Antibody variants against a fungal CFEM domain-containing protein

A loop tryptophan, preceded by a serine and a histidine, was the most distinctive residue of the site on this target, an extracellular membrane CFEM domain-containing protein from sordariomyceta. The binder was an antibody Fv. All structures and binding changes described here were computational predictions, not observations.

Target sequence: MKFMYLGLLLSATTAYACGDNAYRCKNPDKSVAQMWEVTHKICNNLKEDDCYCSHWAEYYCDPYGDNIQKFKDACVNEGDNWYWNEC

Starting design: VH: EVQLVQSGAEVKKPGSSVKVSCKASGGSFRDSALSWVRQAPGQGLEWMGVIHPFFDIINYAQKFQGRVTITADESTSTAYMELSSLRSEDTAVYYCARREIGEPVFAYWGQGTLVTVSS VL: NFMLTQPHSVSESPGKTVTISCTRSSGGIGRNYVQWYQQRPGSAPTTVIYENDERPSGVPDRFSGSIDSSSNSASLTISGLKTEDEADYYCQSSDNSRDADVFGGGTKLTVL

A model of the two together, with the target as the first chain:
């Protein structure tokens, strides 16, 4: 959900900052859009939430428990040159 | 090669608003994070906020929450920063600064726009 | 939330070495990469160090960066000081908890 702040204190908090253990899928041969599409697909399949990583200026997946390793494995399973990184 | 060109200097009265533009050329406008950073005379750099056109994300520094609005027009590759309810303390040079998505550095800076608030 | 603290000013003679510190107030300095910018009067900042210790093309190798976890700080070191190095220097890092970028207060380098 996109929000523009309208000057109302506490009116909306729409972005979730990534904490520890947030991950994305990466491939040096792919565009920002292509890498995000893969990250978002895997994150949605696991029923996990997206979060924003200001360190890299990108959206990440915020998986919990067993879904952390499942996310990492799914990134690698996308094919050659796919890997993951942490926020 | 990316270039950021800002609108010209402005003189404003207290209580009014100012809108500064930052036109990007080169690179992919969608694949960038465009921040606004100001610098009062003799003072340091102060981050005001950012827009991410690809993710449609906007974040503001708490100090400016409620007074600043950052927007972007992808069709013209231009970002805008509007600051309302101006006070003399808002006199500063306003920079747009760009990070590429996936990079931590502000690699590209506009030339700066002097905004003077005086009666 | 964290702040980056720099000395207000430093000075040293031509040919000597200066180190400018950038201390992070909370959380580890190594958590997010540190950048350094040089700003001359009337000009926009330019990058001299990114990702803690990398130099952009065109920046002389007498500029170097480092971090030190024991003091929770980053350092910009300029060896073989030249009069053209006289400028303001800023460190910067991102604060994930605020979705924001943080600049240090800046250091005025004088070359005497």
């Amino acid at each position: 959900m996109k929000f523009m702040y309208l000057g109302l204190l506490l009116s909306a908090t729409t972005a979730y900052a990534c904490g520890d253990n947030a991950y994305r899928c990466k491939n040096p041969d792919k565009s920002v859009a292509q890498m995000w599409e893969v990250t978002h697909k895997i994150c949605n399949n696991l029923k996990e939430d997206d979060c924003y990583c200001s360190h890299w200026a990108e959206y990440y997946c915020d998986p919990y428990g067993d879904n952390i390793q499942k996310f990492k494995d799914a990134c690698v399973n996308e094919g050659d040159n796919w890997y993951w990184n942490e926020c | 090669e990316v270039q950021l060109v800002q609108s010209g200097a402005e003189v404003k009265k207290p209580g009014s608003s100012v809108k500064v533009s930052c036109k990007a050329s080169g690179g992919s406008f969608r694949d960038s994070a465009l921040s606004w950073v100001r610098q009062a005379p003799g003072q340091g750099l102060e981050w005001m906020g950012v827009i991410h056109p690809f993710f449609d994300i906007i974040n503001y520094a708490q100090k400016f929450q409620g007074r600043v609005t950052i927007t972007a027009d992808e069709s013209t590759s231009t970002a805008y920063m509007e600051l309302s309810s101006l006070r003399s303390e808002d006199t500063a040079v306003y920079y747009c600064a760009r990070r590429e998505i996936g990079e931590p550095v502000f690699a590209y800076w506009g030339q700066g726009t002097l905004v003077t608030v005086s009666s | 939330n964290f702040m980056l603290t720099q000395p207000h000013s430093v000075s040293e003679s031509p040919g000597k070495t200066v180190t400018i510190s950038c201390t992070r107030s909370s959380g580890g300095i190594g958590r997010n990469y540190v950048q350094w910018y040089q700003q001359r009067p009337g000009s926009a900042p330019t990058t001299v160090i990114y990702e803690n210790d990398e130099r952009p093309s065109g920046v002389p190798d007498r500029f170097s960066g480092s971090i030190d976890s024991s003091s929770n700080s980053a350092s910009l070191t300029i060896s073989g000081l030249k009069t053209e190095d006289e400028a303001d220097y800023y460190c910067q890092s991102s604060d994930n908890s605020r979705d924001a970028d943080v600049f240090g207060g800046g250091t005025k380098l004088t070359v005497l």

Numbering runs sequentially along each chain. Antibody residues are marked HC (heavy chain) or LC (light chain), and unmarked residues belong to the target. In the starting model, HC CDR3 and LC CDR1 and CDR3 surrounded the loop of S54, H55 and W56, while HC CDR2 lay against V32, A33, W36, Y52 and Y59. Each mutant was compared with the parent sequence, meaning the best design up to that point.

The first edit was P to L at HC position 104, in CDR3, where the proline rested against W56. The mutant was predicted to bind far less avidly than the parent sequence. No reliable complex emerged, so its contacts were unknown. The compact proline ring probably both fitted the tryptophan and shaped the CDR, which a larger, more flexible leucine would do poorly.

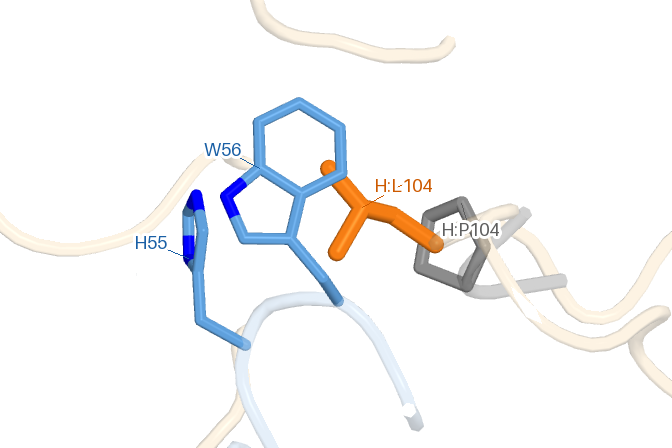
P to L at HC position 104 beside H55 and W56, with the old side chain gray, the new one orange and target residues blue. Each close-up shows one of several predicted models, with close polar atoms joined by dashes; some don't hold up in repeat predictions, and the text doesn't count them.

S to M at LC position 97 changed a CDR3 serine that only grazed A17. As modeled, it appeared to leave binding essentially unaffected. The methionine brushed A17, C18 and G19, apparently too lightly for its extra hydrophobic surface to count.

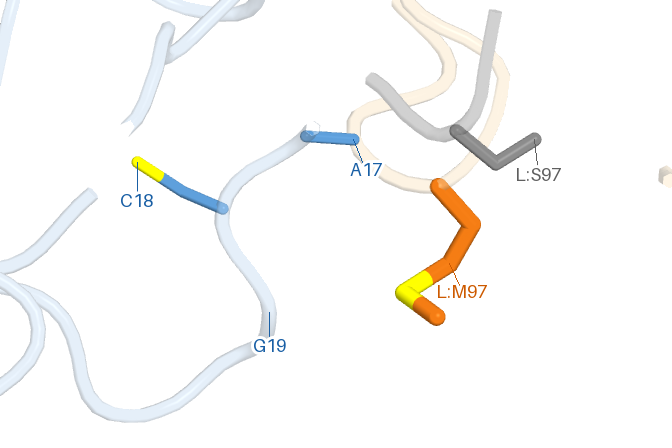
S to M at LC position 97, near A17, C18 and G19.

N to T at LC position 32 was paired with N to W at LC position 96. The former asparagine, in CDR1, lay against H55 and hydrogen-bonded to it; the latter, in CDR3, bonded to S54 and the backbone of H55. Predicted binding after these edits was much weaker. The model could not place the antibody with confidence. Both edits removed polar partners of the same loop, and this mutant could not separate their effects.

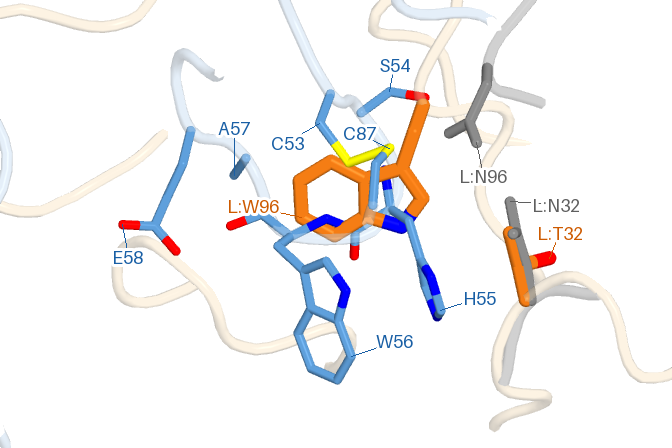
N to T at LC position 32 and N to W at LC position 96, overlaid on the parent pose around S54, H55 and W56.

N to T at LC position 32 was then made alone, again replacing the amide that bonded to H55. This mutant was expected to bind much less avidly than the parent sequence. It too lacked a dependable pose. Threonine can form hydrogen bonds, but its short, branched side chain probably could not meet the histidine as asparagine had.

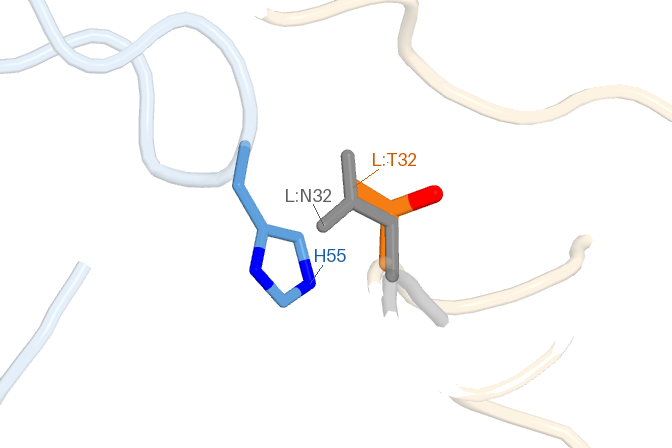
N to T at LC position 32, overlaid on the parent pose beside H55.

D to G at HC position 56 removed a CDR2 side chain with no consistent target contact. In the model, the edit made little difference to binding. The glycine came only into marginal contact with Y5 and G7, which suggested a position outside the working interface.

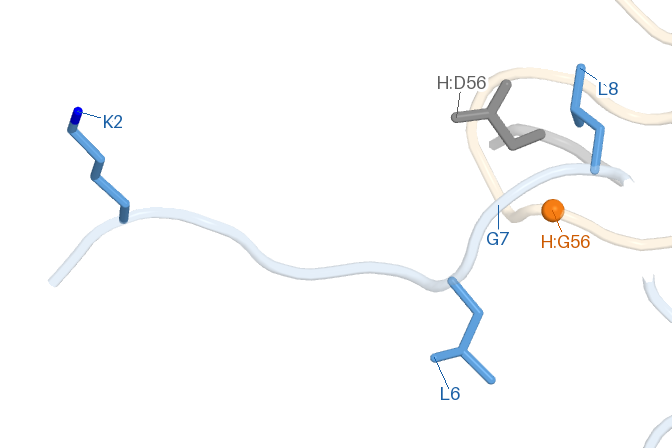
D to G at HC position 56, with K2, L6, G7 and L8.

G to W at HC position 102 altered the CDR3 residue that shared a backbone-to-backbone hydrogen bond with W56. Computed binding afterward was far weaker. No trustworthy arrangement of the complex was found. Glycine probably allowed the two backbones to approach closely, and an indole could have blocked that approach or distorted the turn.

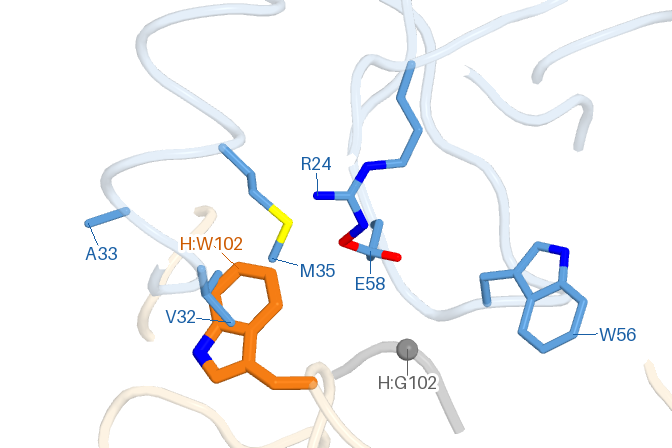
G to W at HC position 102, overlaid on the parent pose among R24, V32, W56 and E58.

R to Q at LC position 31 replaced a CDR1 arginine that formed a salt bridge with D20. The mutant was predicted to bind about as well as the parent sequence. The glutamine lost the bridge and merely skimmed H55. An ion pair exposed to water often contributes little net energy, which may have been the case here.

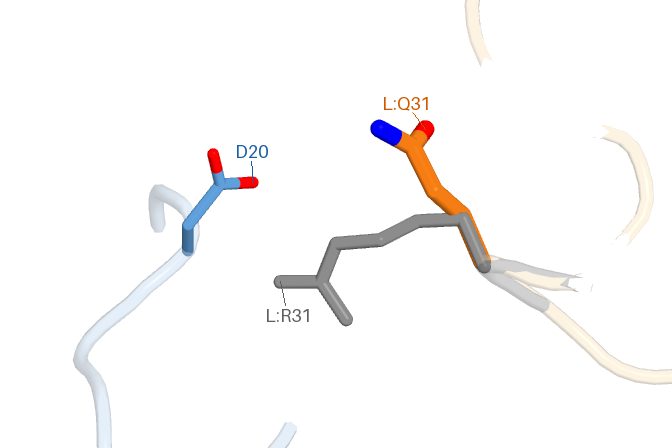
R to Q at LC position 31 near D20, with the parent overlaid on the mutant pose.

D to N at LC position 99 exchanged an acid for its amide where CDR3 lay against A17 and Y52. When modeled, this appeared to enhance binding, and the mutant became the parent sequence. The asparagine kept the same neighbors, so the contacts did not explain the gain. A neutral group may have been cheaper to bury there, particularly against a target with a net negative charge.

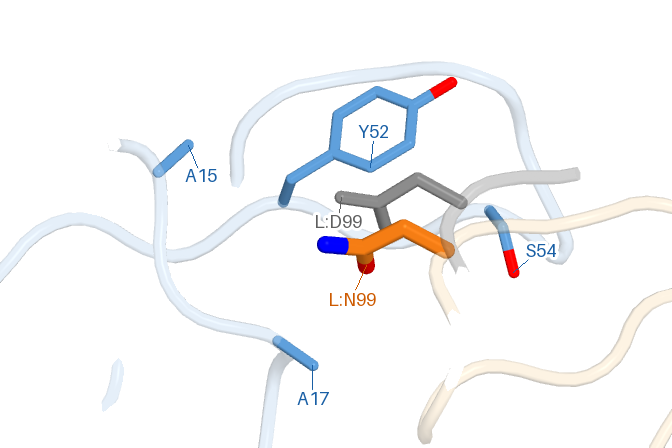
D to N at LC position 99, with A15, A17, Y52 and S54.

F to D at HC position 55 came together with N to H at LC position 32. The CDR2 phenylalanine had nestled against W36, E58 and Y59, and the asparagine had bonded to H55. Binding after the pair was predicted to be weaker. The aspartate made only glancing contact with S11 and Y59, and the histidine leaned on H55 without the hydrogen bond. HC F54 also left V32, and LC S94 moved its bond from the backbone of S54 to that of H55. Lost aromatic packing and the missing bond to H55 were both plausible causes.

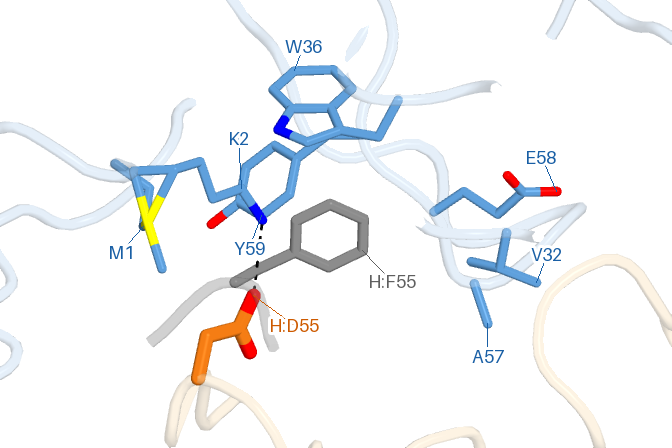
F to D at HC position 55, with W36, E58 and Y59 among the residues drawn.

D to E at HC position 31 lengthened a CDR1 acid that sat against V32. The mutant was expected to bind much as the parent sequence did, and it was set aside. Glutamate met the same valine, so the extra methylene seemed to add little.

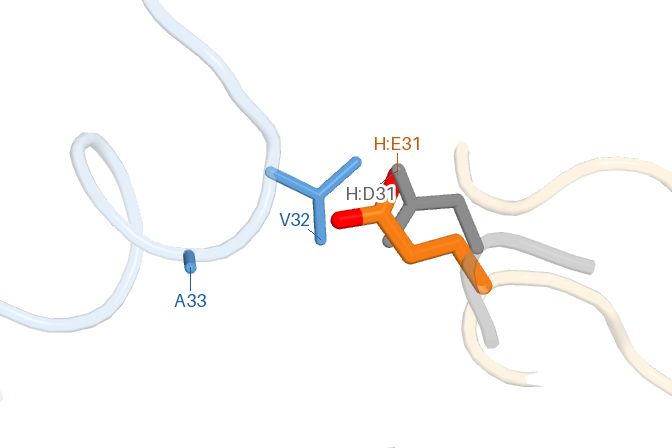
D to E at HC position 31, beside V32 and A33.

R to K at HC position 99 changed the CDR3 arginine that hydrogen-bonded to the backbones of S54 and H55. The modeled edit appeared to impair binding severely. Lysine kept the bond to S54 and touched A57 but let go of H55. LC Y33 and LC S94 settled against H55, while LC S94 lost its hold on S54 and HC H52 its bond to Y52. Positive charge was evidently not enough; the broad guanidinium group was probably needed to span neighboring carbonyls.

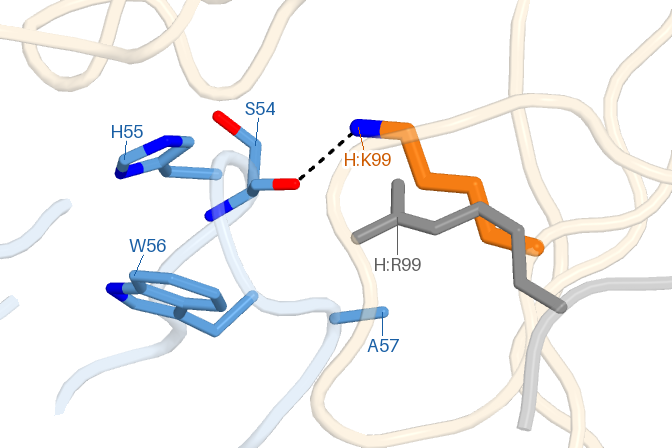
R to K at HC position 99, with S54, H55, W56 and A57.

S to N at HC position 28 involved a CDR1 serine with no lasting contact on the target. Predicted binding afterward was about the same. The asparagine found no steady partner either, presumably because it sat too far away.

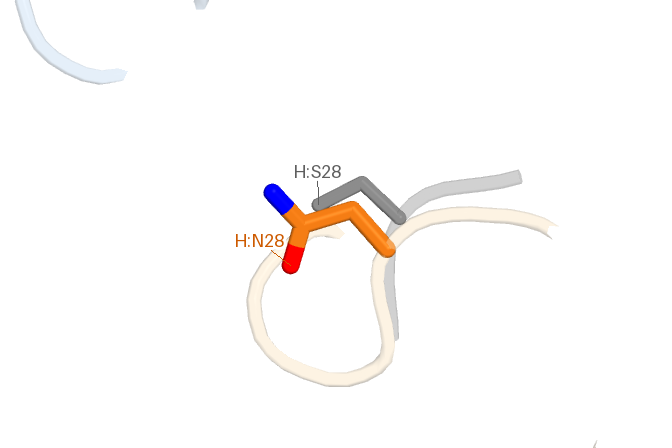
S to N at HC position 28, with no target residue close enough to draw.

D to G at HC position 56 returned alongside N to Y at LC position 96. The aspartate now grazed A12, and the asparagine bonded to S54 and the H55 backbone. The double mutant was predicted to bind far less avidly than the parent sequence. Its placement on the target was uncertain. Since the glycine had been neutral in an earlier parent, suspicion fell on the tyrosine, whose ring probably could not fit the asparagine's close polar network.

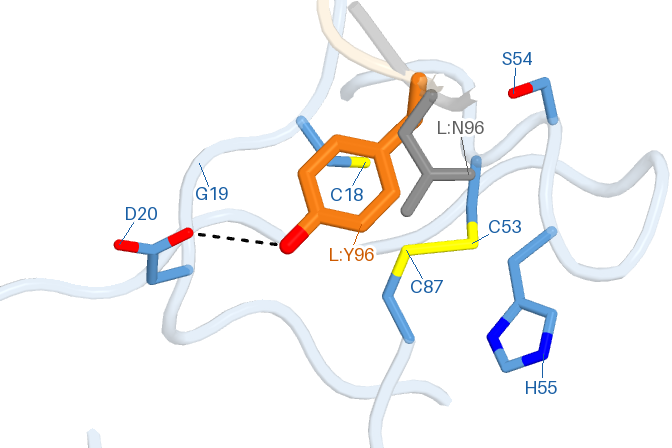
N to Y at LC position 96, with D20, C53, S54 and H55 among the residues drawn.

E to T at HC position 103 replaced a CDR3 glutamate that lightly brushed H55 and W56. In the model this enhanced binding, and the edit was carried forward. The threonine itself only grazed W56, but new packing appeared between HC F55 and V32, HC R99 and A57, and LC Y33 and H55. Meanwhile HC H52 parted from Y52, and HC I101 from V32. Removing an acid near an acidic target may have helped, as may a small resettling of the CDR.

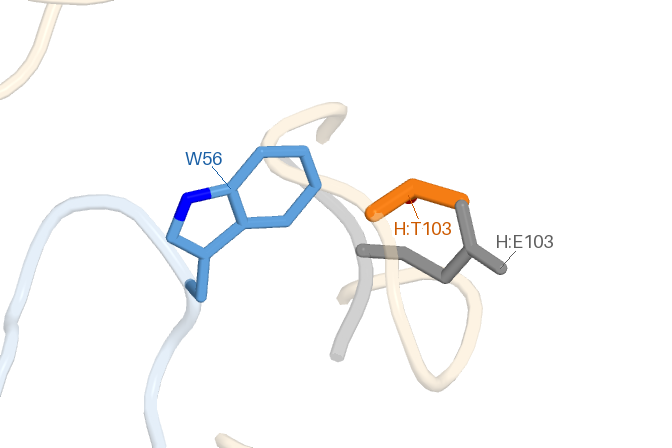
E to T at HC position 103, beside W56.

R to T at HC position 99 shortened the residue that bonded to the S54 and H55 backbones and now also lay against A57. Computed binding after this edit was much weaker. Threonine made no stable contact, and the bonds from LC N32 to H55 and from LC D95 to S54 disappeared as well. As with lysine, the losses reached the other chain, suggesting that arginine held the target loop in position for the LC.

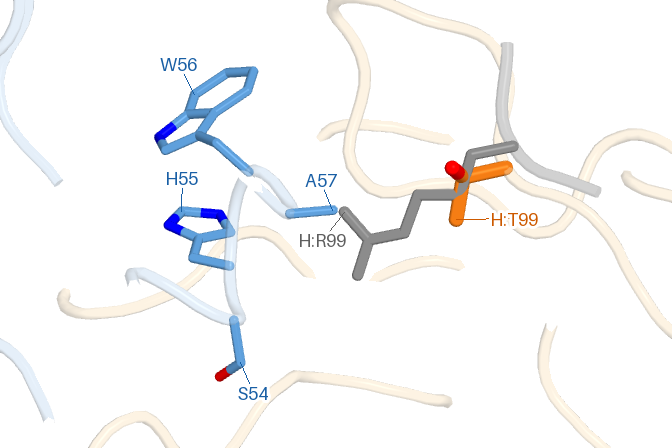
R to T at HC position 99, with S54, H55, W56 and A57.

D to E at HC position 31 was combined with H to V at HC position 52. The aspartate touched V32, and the CDR2 histidine by now bonded to the backbone of A57. The mutant was expected to bind more avidly than the parent sequence, and both edits were kept. Glutamate stayed on V32, and valine only skimmed Y52 and A57. HC G102 regained its backbone bond with W56, HC I101 its contact with E58, and LC S94 its packing against S54, while the packing gained with HC T103 receded. The glutamate's earlier neutrality pointed toward the smaller valine letting the CDRs seat better, but valine was never tested alone.

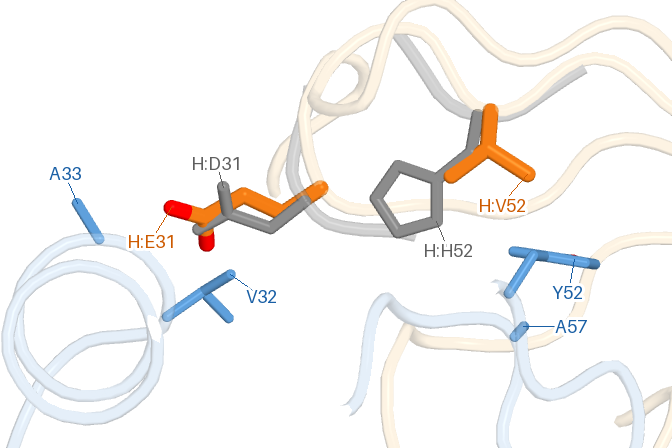
H to V at HC position 52 and D to E at HC position 31, with V32, A33, Y52 and A57.

R to K at HC position 99 was joined by P to A at HC position 104, changing the partners of the S54 and H55 backbones and of W56, respectively. Modeled together, they appeared to impair binding greatly. Lysine again bonded only to S54, while alanine still touched W56. LC N96 lost its backbone bond to S54, and LC S94 gained contact with H55. Lysine had been very costly by itself, so the alanine's share could not be judged.

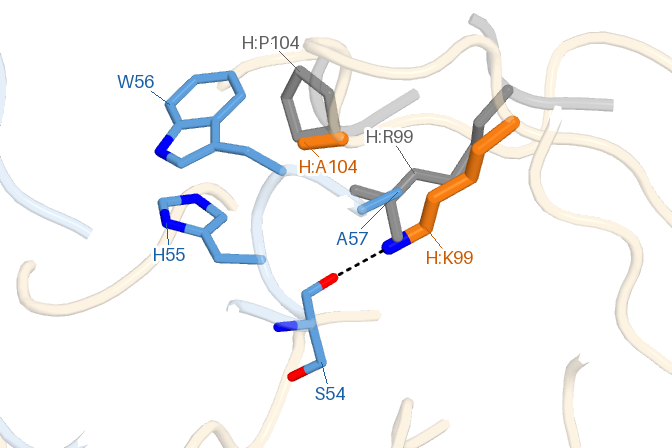
R to K at HC position 99 and P to A at HC position 104, with S54, H55, W56 and A57.

F to M at HC position 54 replaced a CDR2 ring that covered the helical residues V32, A33 and W36. Predicted binding after the edit was weaker. Methionine retained V32 and A33 but not W36, and HC E31 slipped off V32. A flexible hydrophobic chain seemed an incomplete substitute for a flat ring against the tryptophan.

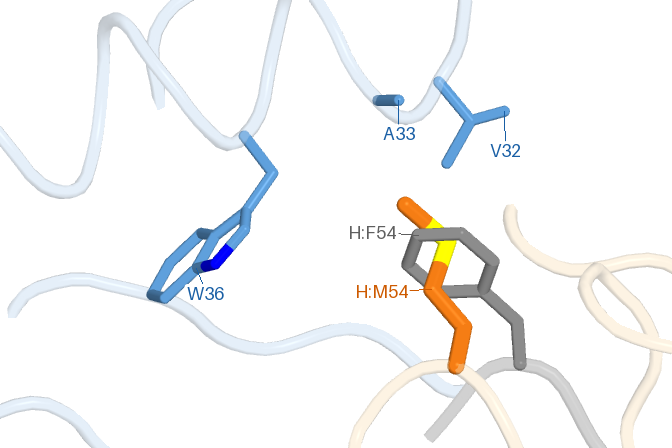
F to M at HC position 54, with V32, A33 and W36.

The best design overall carried D to E at HC position 31, H to V at HC position 52, E to T at HC position 103 and D to N at LC position 99. It was predicted to bind far better than the starting design, and its interface was modeled with confidence.

Final design: VH: EVQLVQSGAEVKKPGSSVKVSCKASGGSFRESALSWVRQAPGQGLEWMGVIVPFFDIINYAQKFQGRVTITADESTSTAYMELSSLRSEDTAVYYCARREIGTPVFAYWGQGTLVTVSS VL: NFMLTQPHSVSESPGKTVTISCTRSSGGIGRNYVQWYQQRPGSAPTTVIYENDERPSGVPDRFSGSIDSSSNSASLTISGLKTEDEADYYCQSSDNSRNADVFGGGTKLTVL

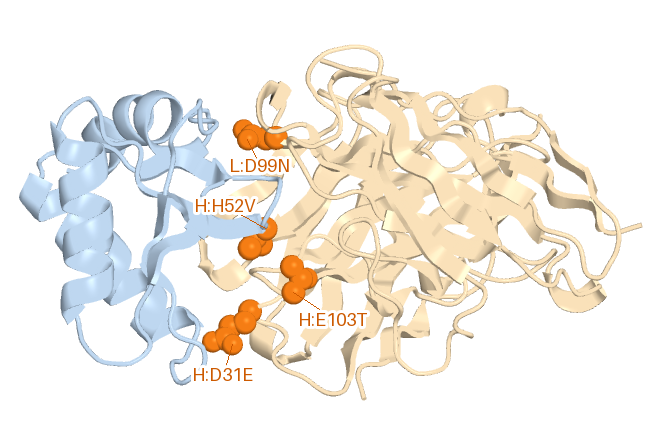
The whole final complex, with the target pale blue, the antibody pale orange and the side chains that differ from the start as orange spheres.

Above all, the predictions favored a precise grip on S54, H55 and W56. That meant arginine at HC position 99 to span the loop backbone, asparagines at LC positions 32 and 96 for hydrogen bonds, and glycine and proline at HC positions 102 and 104 against W56. LC Y33, LC S94 and LC D95 completed the grip but were never varied. On the neighboring hydrophobic surface, the predictions favored phenylalanine at HC position 54 and, on the evidence of a double mutant only, at HC position 55.

Predicted gains came beside these anchors, from neutral polar residues in place of acids at LC position 99 and HC position 103, and from valine at HC position 52 together with glutamate at HC position 31. HC positions 28 and 56 and LC positions 31 and 97 tolerated the single edits tried. The changes to avoid, by these models, were bulky aromatics at HC position 102 and probably LC position 96, leucine at HC position 104, loss of the HC CDR2 phenylalanines, and even mild-looking replacements of HC R99 or LC N32.